# Side-chain substitutions in a minibinder against a DUF5067 protein

The target is a DUF5067 domain-containing protein from Eubacteriales.

Target sequence: MMKMGKRALLVACGCMLLLSGCTKSNIVQPDASEAEEPDFNVYNNIELDMDQFHEEVNEICLDEDDYPMADSIDFTIDEDKALIDVTVVVKDGTSGKDAAEYADAVLKSINDEAAVQDYNYGESGADTFGGFFQDRETHLKIYEKSAYESDGEPMYETDIPADTYMTFDIQD

Starting minibinder: HAEMRRARRIRYLARLIEEVPNPEIKAELEALLEEYKRESAKVSGEEAAYLYKEFQFQFQQYIEEDKQ

Predicted starting complex, target first:
Amino acid sequence: MMKMGKRALLVACGCMLLLSGCTKSNIVQPDASEAEEPDFNVYNNIELDMDQFHEEVNEICLDEDDYPMADSIDFTIDEDKALIDVTVVVKDGTSGKDAAEYADAVLKSINDEAAVQDYNYGESGADTFGGFFQDRETHLKIYEKSAYESDGEPMYETDIPADTYMTFDIQD
Amino acid sequence: HAEMRRARRIRYLARLIEEVPNPEIKAELEALLEEYKRESAKVSGEEAAYLYKEFQFQFQQYIEEDKQ
């Protein structure tokens, strides 16, 4: 049983979960006259928590079980230029195919973490990096660890236009 | 994918709670998080996304009251 403080009816609407029975059984249209419907417009100006953003992307993308090729990632967002710079570092000896698949997963994870914080961003999918990249251009660099640490050349570098999905053809 | 999205959402809501200084509001948000965990396990796709939006809205309402 949910205990509610002051303004309990407004806050309790979430506890009633107007879509809690959102399987096809027992779904009932909410009675809008009794409960105040959430005003999702309050989230139209959601600012991303950049520390959480980087922490969550790193935790997911640097998991050794899921991404054994991973060494490090870094990304920076320039809102004035509508640009995101992404650097992916993989372990030495990582194949071009594995590096490409990893970079694809990194971009999709960046999007999906943004989408968690701001639900106005569309989630990534098989043929899309997602809504975070809809209005942002991406500079992507992929390095092997030894090249990165010695200020050498990336194994792959590309510019991805806004709202554009592409695969990364990395020659071994 | 659906389980990974659910896990991300749960982790984000949990991190919002960590930043709340008022213990009474924190306890209410912890109860809401437990309810979210139960209800989000029952849905997928657009229904799961809509459920998350409702819970995230409630979390933000509590957090805004805490700041005032």

All structures and binding effects described here are computed, not measured.

## The binder's helices

Round 1 puts leucine in place of Tyr50, on helix 3. The starting design, the first template, has no reliably modelled position on the target, so its contacts are unknown. Predicted binding stays about the same. The variant's placement is also uncertain, and Tyr50 remains.

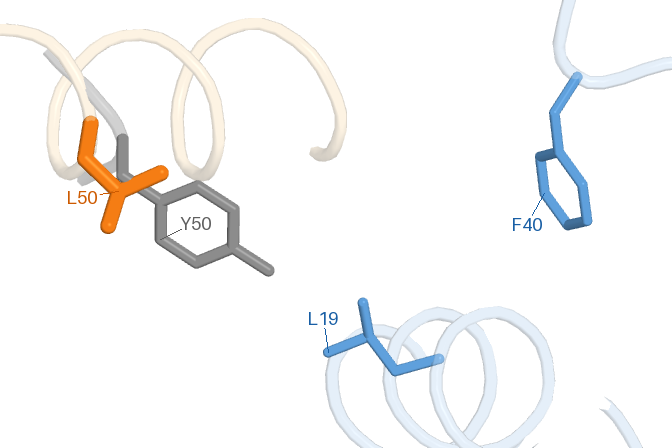
Leucine (orange) in place of binder Tyr50 (gray), with target Leu19 and Phe40 (blue). Each close-up shows one of several predicted models, with close polar atoms joined by dashes; the text goes by what most predictions agree on, which may be fewer bonds.

Round 2 tries phenylalanine in place of Tyr12 and glutamine in place of Glu19 on helix 1, with leucine in place of Gln58 on helix 3. The set is predicted to weaken binding and is dropped. It removes a hydroxyl and a charge, but no dependable contacts explain the loss.

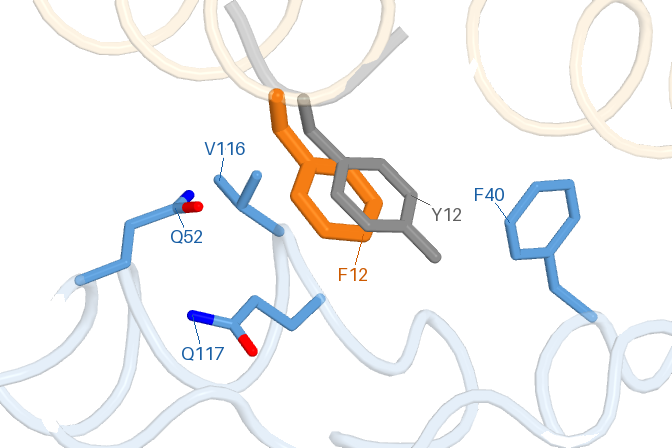
Phenylalanine in place of Tyr12, with target Phe40, Gln52, Val116 and Gln117, the old binder overlaid on the new pose.

Round 3 alters helix 3: isoleucine in place of both Phe57 and Tyr62, and proline in place of Gln58. Computed binding hardly moves, and the template stands. Proline usually disrupts a helix, but such an ill-defined complex may have little to lose.

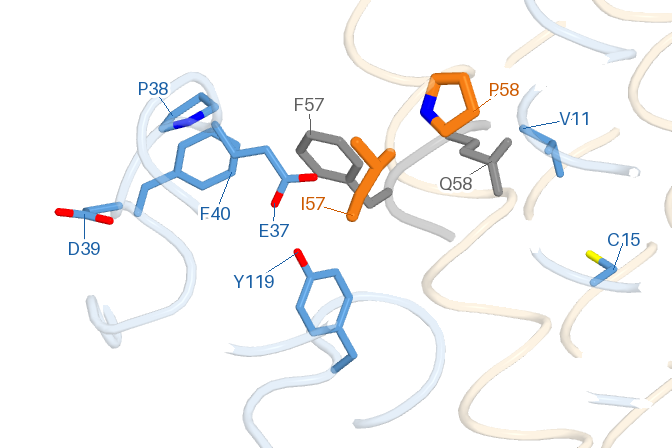
Isoleucine in place of Phe57 and proline in place of Gln58, with target residues including Val11, Pro38, Phe40 and Tyr119.

Round 4 turns to helix 1, with valine in place of Arg5, isoleucine in place of Arg8 and lysine in place of Arg11. No appreciable change in binding is predicted. Shedding positive charge leaves the placement unresolved, and nothing is kept.

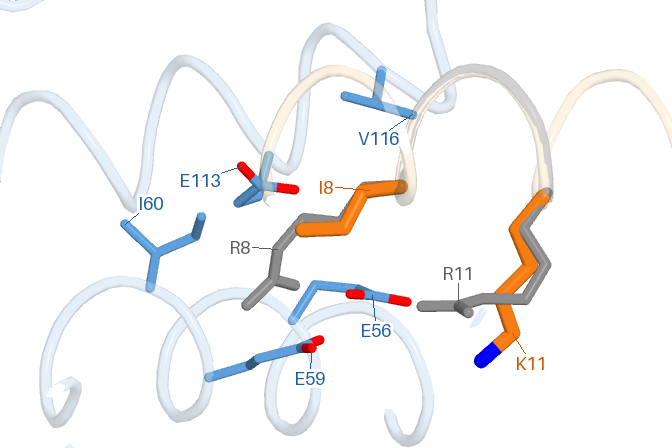
Isoleucine in place of Arg8 and lysine in place of Arg11, with target Glu56, Glu59, Ile60, Glu113 and Val116, the old binder overlaid on the new pose.

Round 5 combines valine in place of Tyr12, isoleucine in place of Tyr50 and tryptophan in place of Gln58. Weaker binding is predicted, so the template holds. These hydrophobic side chains produce no trustworthy arrangement from which to read a cause.

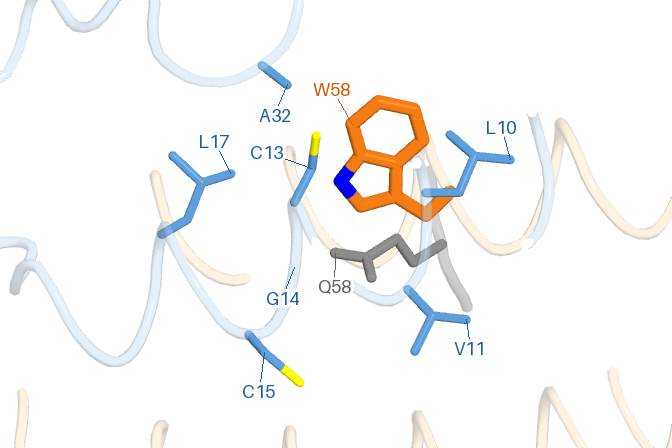
Tryptophan in place of Gln58, with target residues including Leu10, Val11, Cys15 and Leu17.

Round 6 changes each helix: glutamate in place of Arg15, tyrosine in place of Glu28 and isoleucine in place of Tyr52. Together they are predicted to weaken binding and are set aside. The complex remains too uncertain to say why.

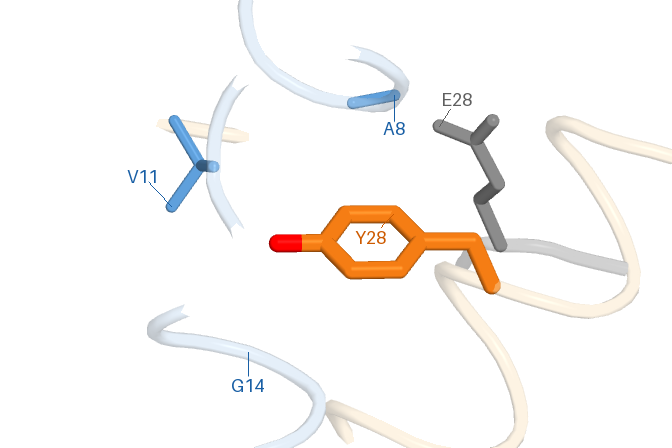
Tyrosine in place of Glu28, with target Ala8, Val11 and Gly14, the old binder overlaid on the new pose.

## Helix 3 and the target surface around Phe40 and Tyr43

Round 7 puts leucine in place of Gln60, a helix 3 residue with no established partners. This is predicted to strengthen binding greatly, and the variant becomes the template. The binder now adopts a well-defined position, with Leu60 against target loop residues Tyr43 and Ile46. Leucine can cover these hydrophobic side chains without the cost of burying a polar amide, which probably anchors the helix.

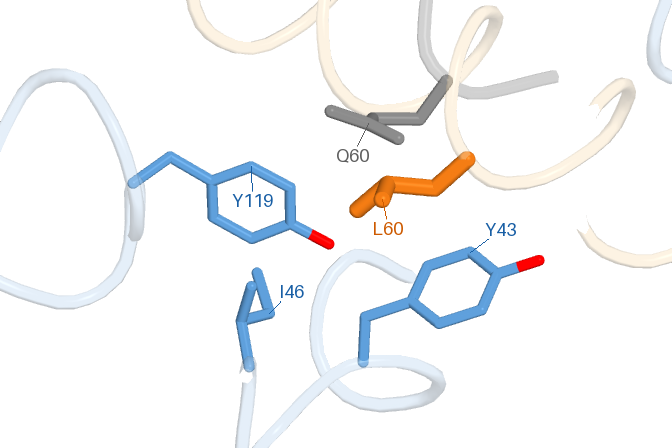
Leucine in place of Gln60, with target Tyr43, Ile46 and Tyr119.

Round 8 tests phenylalanine in place of that Leu60, aspartate in place of Glu19 and lysine in place of Gln56. Glu19 lies near the target's similarly charged Asp49, while Gln56 touches target Tyr119 and hydrogen-bonds to the backbone of target Gln117. Predicted binding weakens, and the template stays.

Lys56 keeps both contacts and adds a hydrogen bond to target Asn44, while Asp19 has no lasting partner. The binder shifts, and its Arg5 loses a salt bridge to target Asp112. Phe60 meets target Tyr43 but not Ile46, so the ring may fit less well than leucine, though its effect is not isolated.

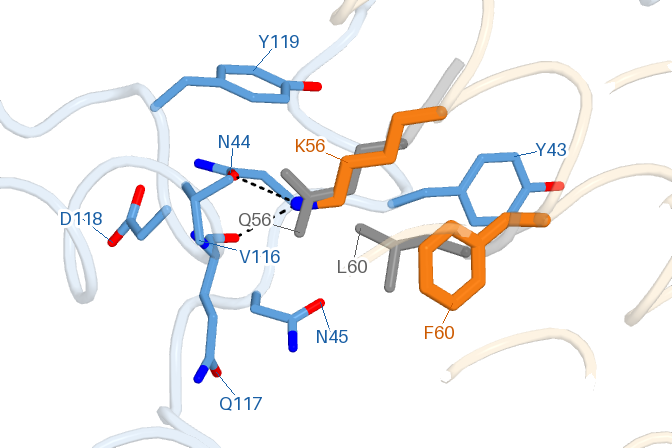
Lysine in place of Gln56 and phenylalanine in place of Leu60, with target residues including Tyr43, Asn44, Gln117 and Tyr119.

Round 9 puts leucine in place of Glu54, which rests against target Leu17 and Phe40. Modelled binding is essentially unchanged, so glutamate stays. Leu54 lies against target Pro38 and Phe40, but both it and binder Tyr50 lose target Leu17, perhaps an even trade of nonpolar contacts.

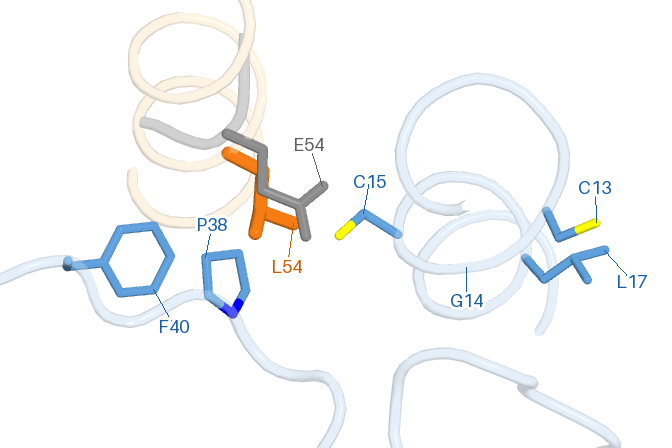
Leucine in place of Glu54, with target residues including Leu17, Pro38 and Phe40.

Round 10 uses glutamine in place of Glu54, glutamate in place of Gln56 and aspartate in place of Leu60, along the face that meets target Phe40, Tyr119 and Tyr43. Predicted binding weakens sharply, and the set is discarded. The binder's position becomes uncertain again, plausibly because a carboxylate at position 60 is costly to bury against hydrophobic residues.

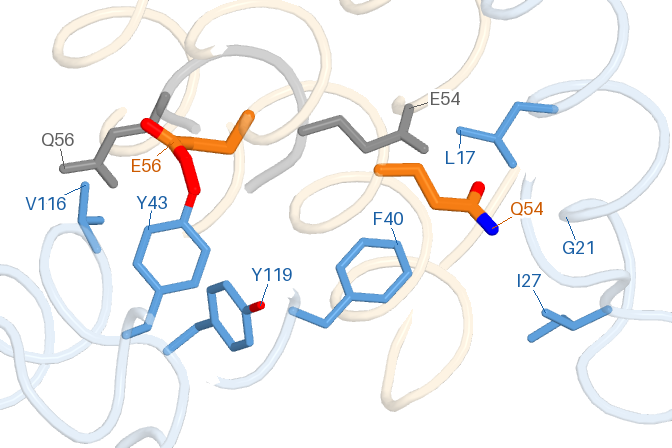
Glutamine in place of Glu54 and glutamate in place of Gln56, with target residues including Leu17, Phe40, Tyr43 and Tyr119.

Round 11 has arginine in place of Tyr50, valine in place of Phe57 and glutamine in place of Leu60. Tyr50 touches target Leu17 and Phe40 and hydrogen-bonds to target Glu37. Phe57 nestles among target Leu10, Pro38, Asp39, Phe40, Tyr43 and Tyr119. The combination is predicted to weaken binding greatly and is dropped. No reliable placement survives. Undoing round 7 could suffice, and valine probably fills less of the space that Phe57 occupies.

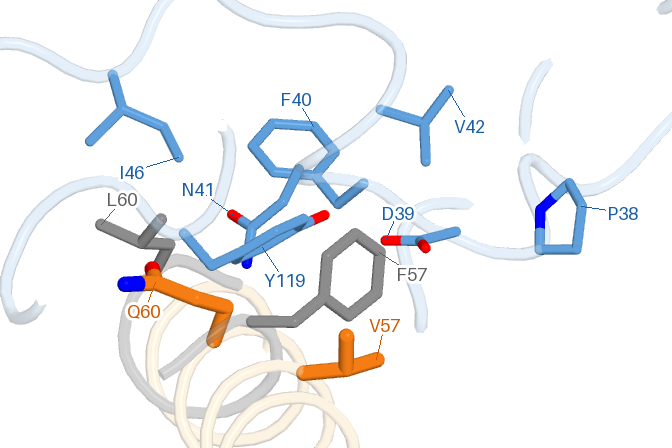
Valine in place of Phe57 and glutamine in place of Leu60, with target residues including Pro38, Phe40, Ile46 and Tyr119.

Round 12 brings glutamate in place of Lys53, alanine in place of Leu60 and arginine in place of Tyr62. Lys53 lies along target Phe40 and Tyr119, and Tyr62 against target Arg7. Far weaker binding is predicted, and the template holds. The variant has no dependable pose. Alanine is probably too short to reach target Tyr43 and Ile46, although the charge changes may also contribute.

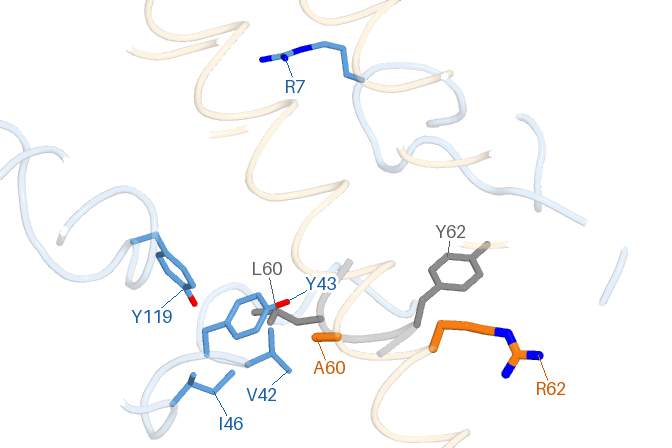
Alanine in place of Leu60 and arginine in place of Tyr62, with target residues including Arg7, Tyr43 and Ile46.

## Helices 1 and 3 across the acidic and aromatic patches

Round 13 combines leucine in place of Arg5 with valine in place of Phe57 and glutamine in place of Leu60, both neighbours of target Tyr43. Arg5 forms salt bridges with target Asp112 and Glu123 and a hydrogen bond to the backbone of target Ser124. Computed binding falls steeply, and nothing is kept. The placement dissolves as in round 11, which points to the shared helix 3 substitutions and says little about Leu5.

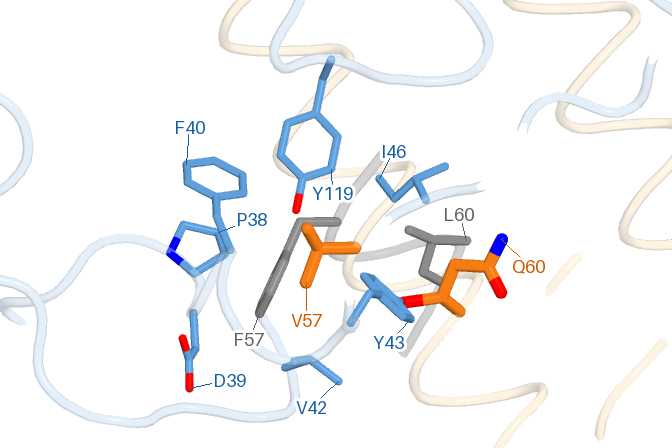
Valine in place of Phe57 and glutamine in place of Leu60, with target residues including Phe40, Tyr43, Ile46 and Tyr119.

Round 14 puts methionine in place of the salt-bridging Arg5, leucine in place of Glu54 beside target Phe40, and aspartate in place of Glu64, which hydrogen-bonds to target Tyr43. The set is predicted to strengthen binding greatly and forms the new template.

Met5 lies across target Asp112, Val116 and Glu123, and Leu54 covers target Pro38 and Phe40. Asp64 keeps the hydrogen bond and also presses against target Tyr43. Elsewhere, binder Arg8 gains a salt bridge to target Glu113, and the backbone of binder Leu60 hydrogen-bonds to that same tyrosine. Since Leu54 alone makes little difference in round 9, the gain likely involves Met5, Asp64 or the combination.

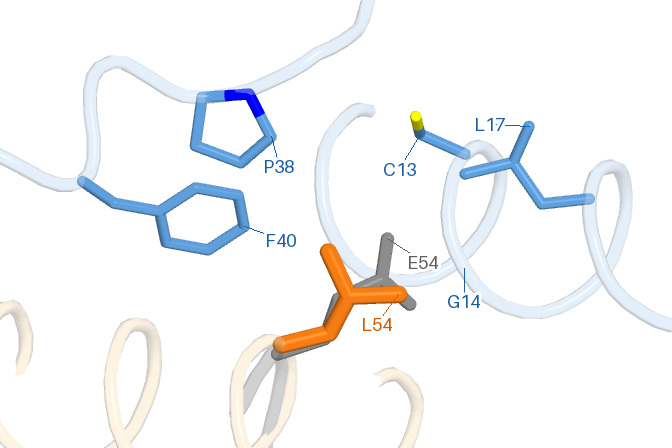
Leucine in place of Glu54, with target Cys13, Gly14, Leu17, Pro38 and Phe40.

Round 15 tries leucine in place of that Met5, lysine in place of Arg11 and arginine in place of Tyr50. Arg11 pairs with target Glu56, and Tyr50 still contacts target Leu17, Glu37 and Phe40. Predicted binding stays about level, so the template is retained. Lys11 bridges to both target Glu56 and Glu59, and Arg50 to target Glu37, but the tyrosine's packing is gone and Leu5 touches only target Glu123. New charge pairs may offset lost packing.

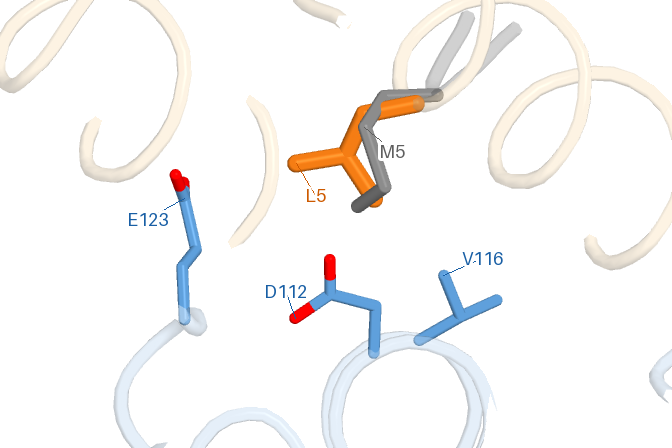
Leucine in place of Met5, with target Asp112, Val116 and Glu123.

Round 16 sets lysine in place of both Arg9 and Arg11, and histidine in place of Leu13. Arg9 touches target Val116 and pairs with target Glu123, Arg11 pairs with target Glu56, and Leu13 has no consistent partner. These substitutions are predicted to strengthen binding, and all are kept.

Lys9 preserves the arginine's contacts, Lys11 adds target Glu59, and His13 only grazes target Val116. The binder shifts, bringing its Tyr12, Arg15 and Tyr52 to target Gln52, Glu56 and Tyr119 respectively, while its Arg8 loses hydrogen bonds to target Ser109. This reseating may explain the gain, but no single substitution can be credited. Lys11 makes the same salt bridges in round 15 without a net benefit.

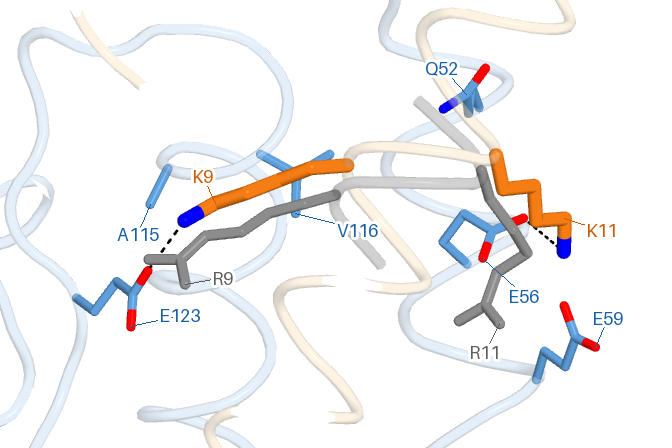
Lysine in place of Arg9 and Arg11, with target residues including Glu56, Glu59, Val116 and Glu123.

## The whole interface

The best design comes from round 16 and is predicted to bind far more strongly than the start, through a confidently modelled interface. It carries Met5, Lys9, Lys11, His13, Leu54, Leu60 and Asp64.

Final minibinder: HAEMMRARKIKYHARLIEEVPNPEIKAELEALLEEYKRESAKVSGEEAAYLYKLFQFQFLQYIDEDKQ

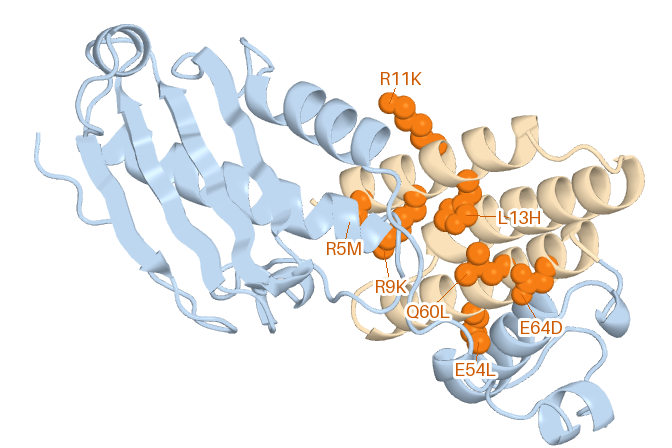
The final complex, with the target pale blue, the binder pale orange and side chains that differ from the start as orange spheres.

Above all, the predictions favor leucine at binder position 60, against target Tyr43 and Ile46. Glutamine there is predicted to bind far more weakly. Variants carrying aspartate, alanine or, less severely, phenylalanine also lose ground, though each includes other substitutions. Along the same helix, binder Lys53, Leu54 and Phe57 offer nonpolar surface to the target patch of Pro38, Phe40 and Tyr119, while binder Gln56 and Asp64 supply hydrogen bonds. These roles rest on modelled contacts rather than isolated gains.

On helix 1, the predictions favor a design with hydrophobic methionine at position 5, near target Val116, and positive side chains at 8, 9, 11 and 15, facing target Glu113, Glu123, Glu59 and Glu56. The pattern to aim for is basic residues toward this acidic surface and close hydrophobic packing toward the aromatic one, avoiding small, polar or charged side chains at position 60.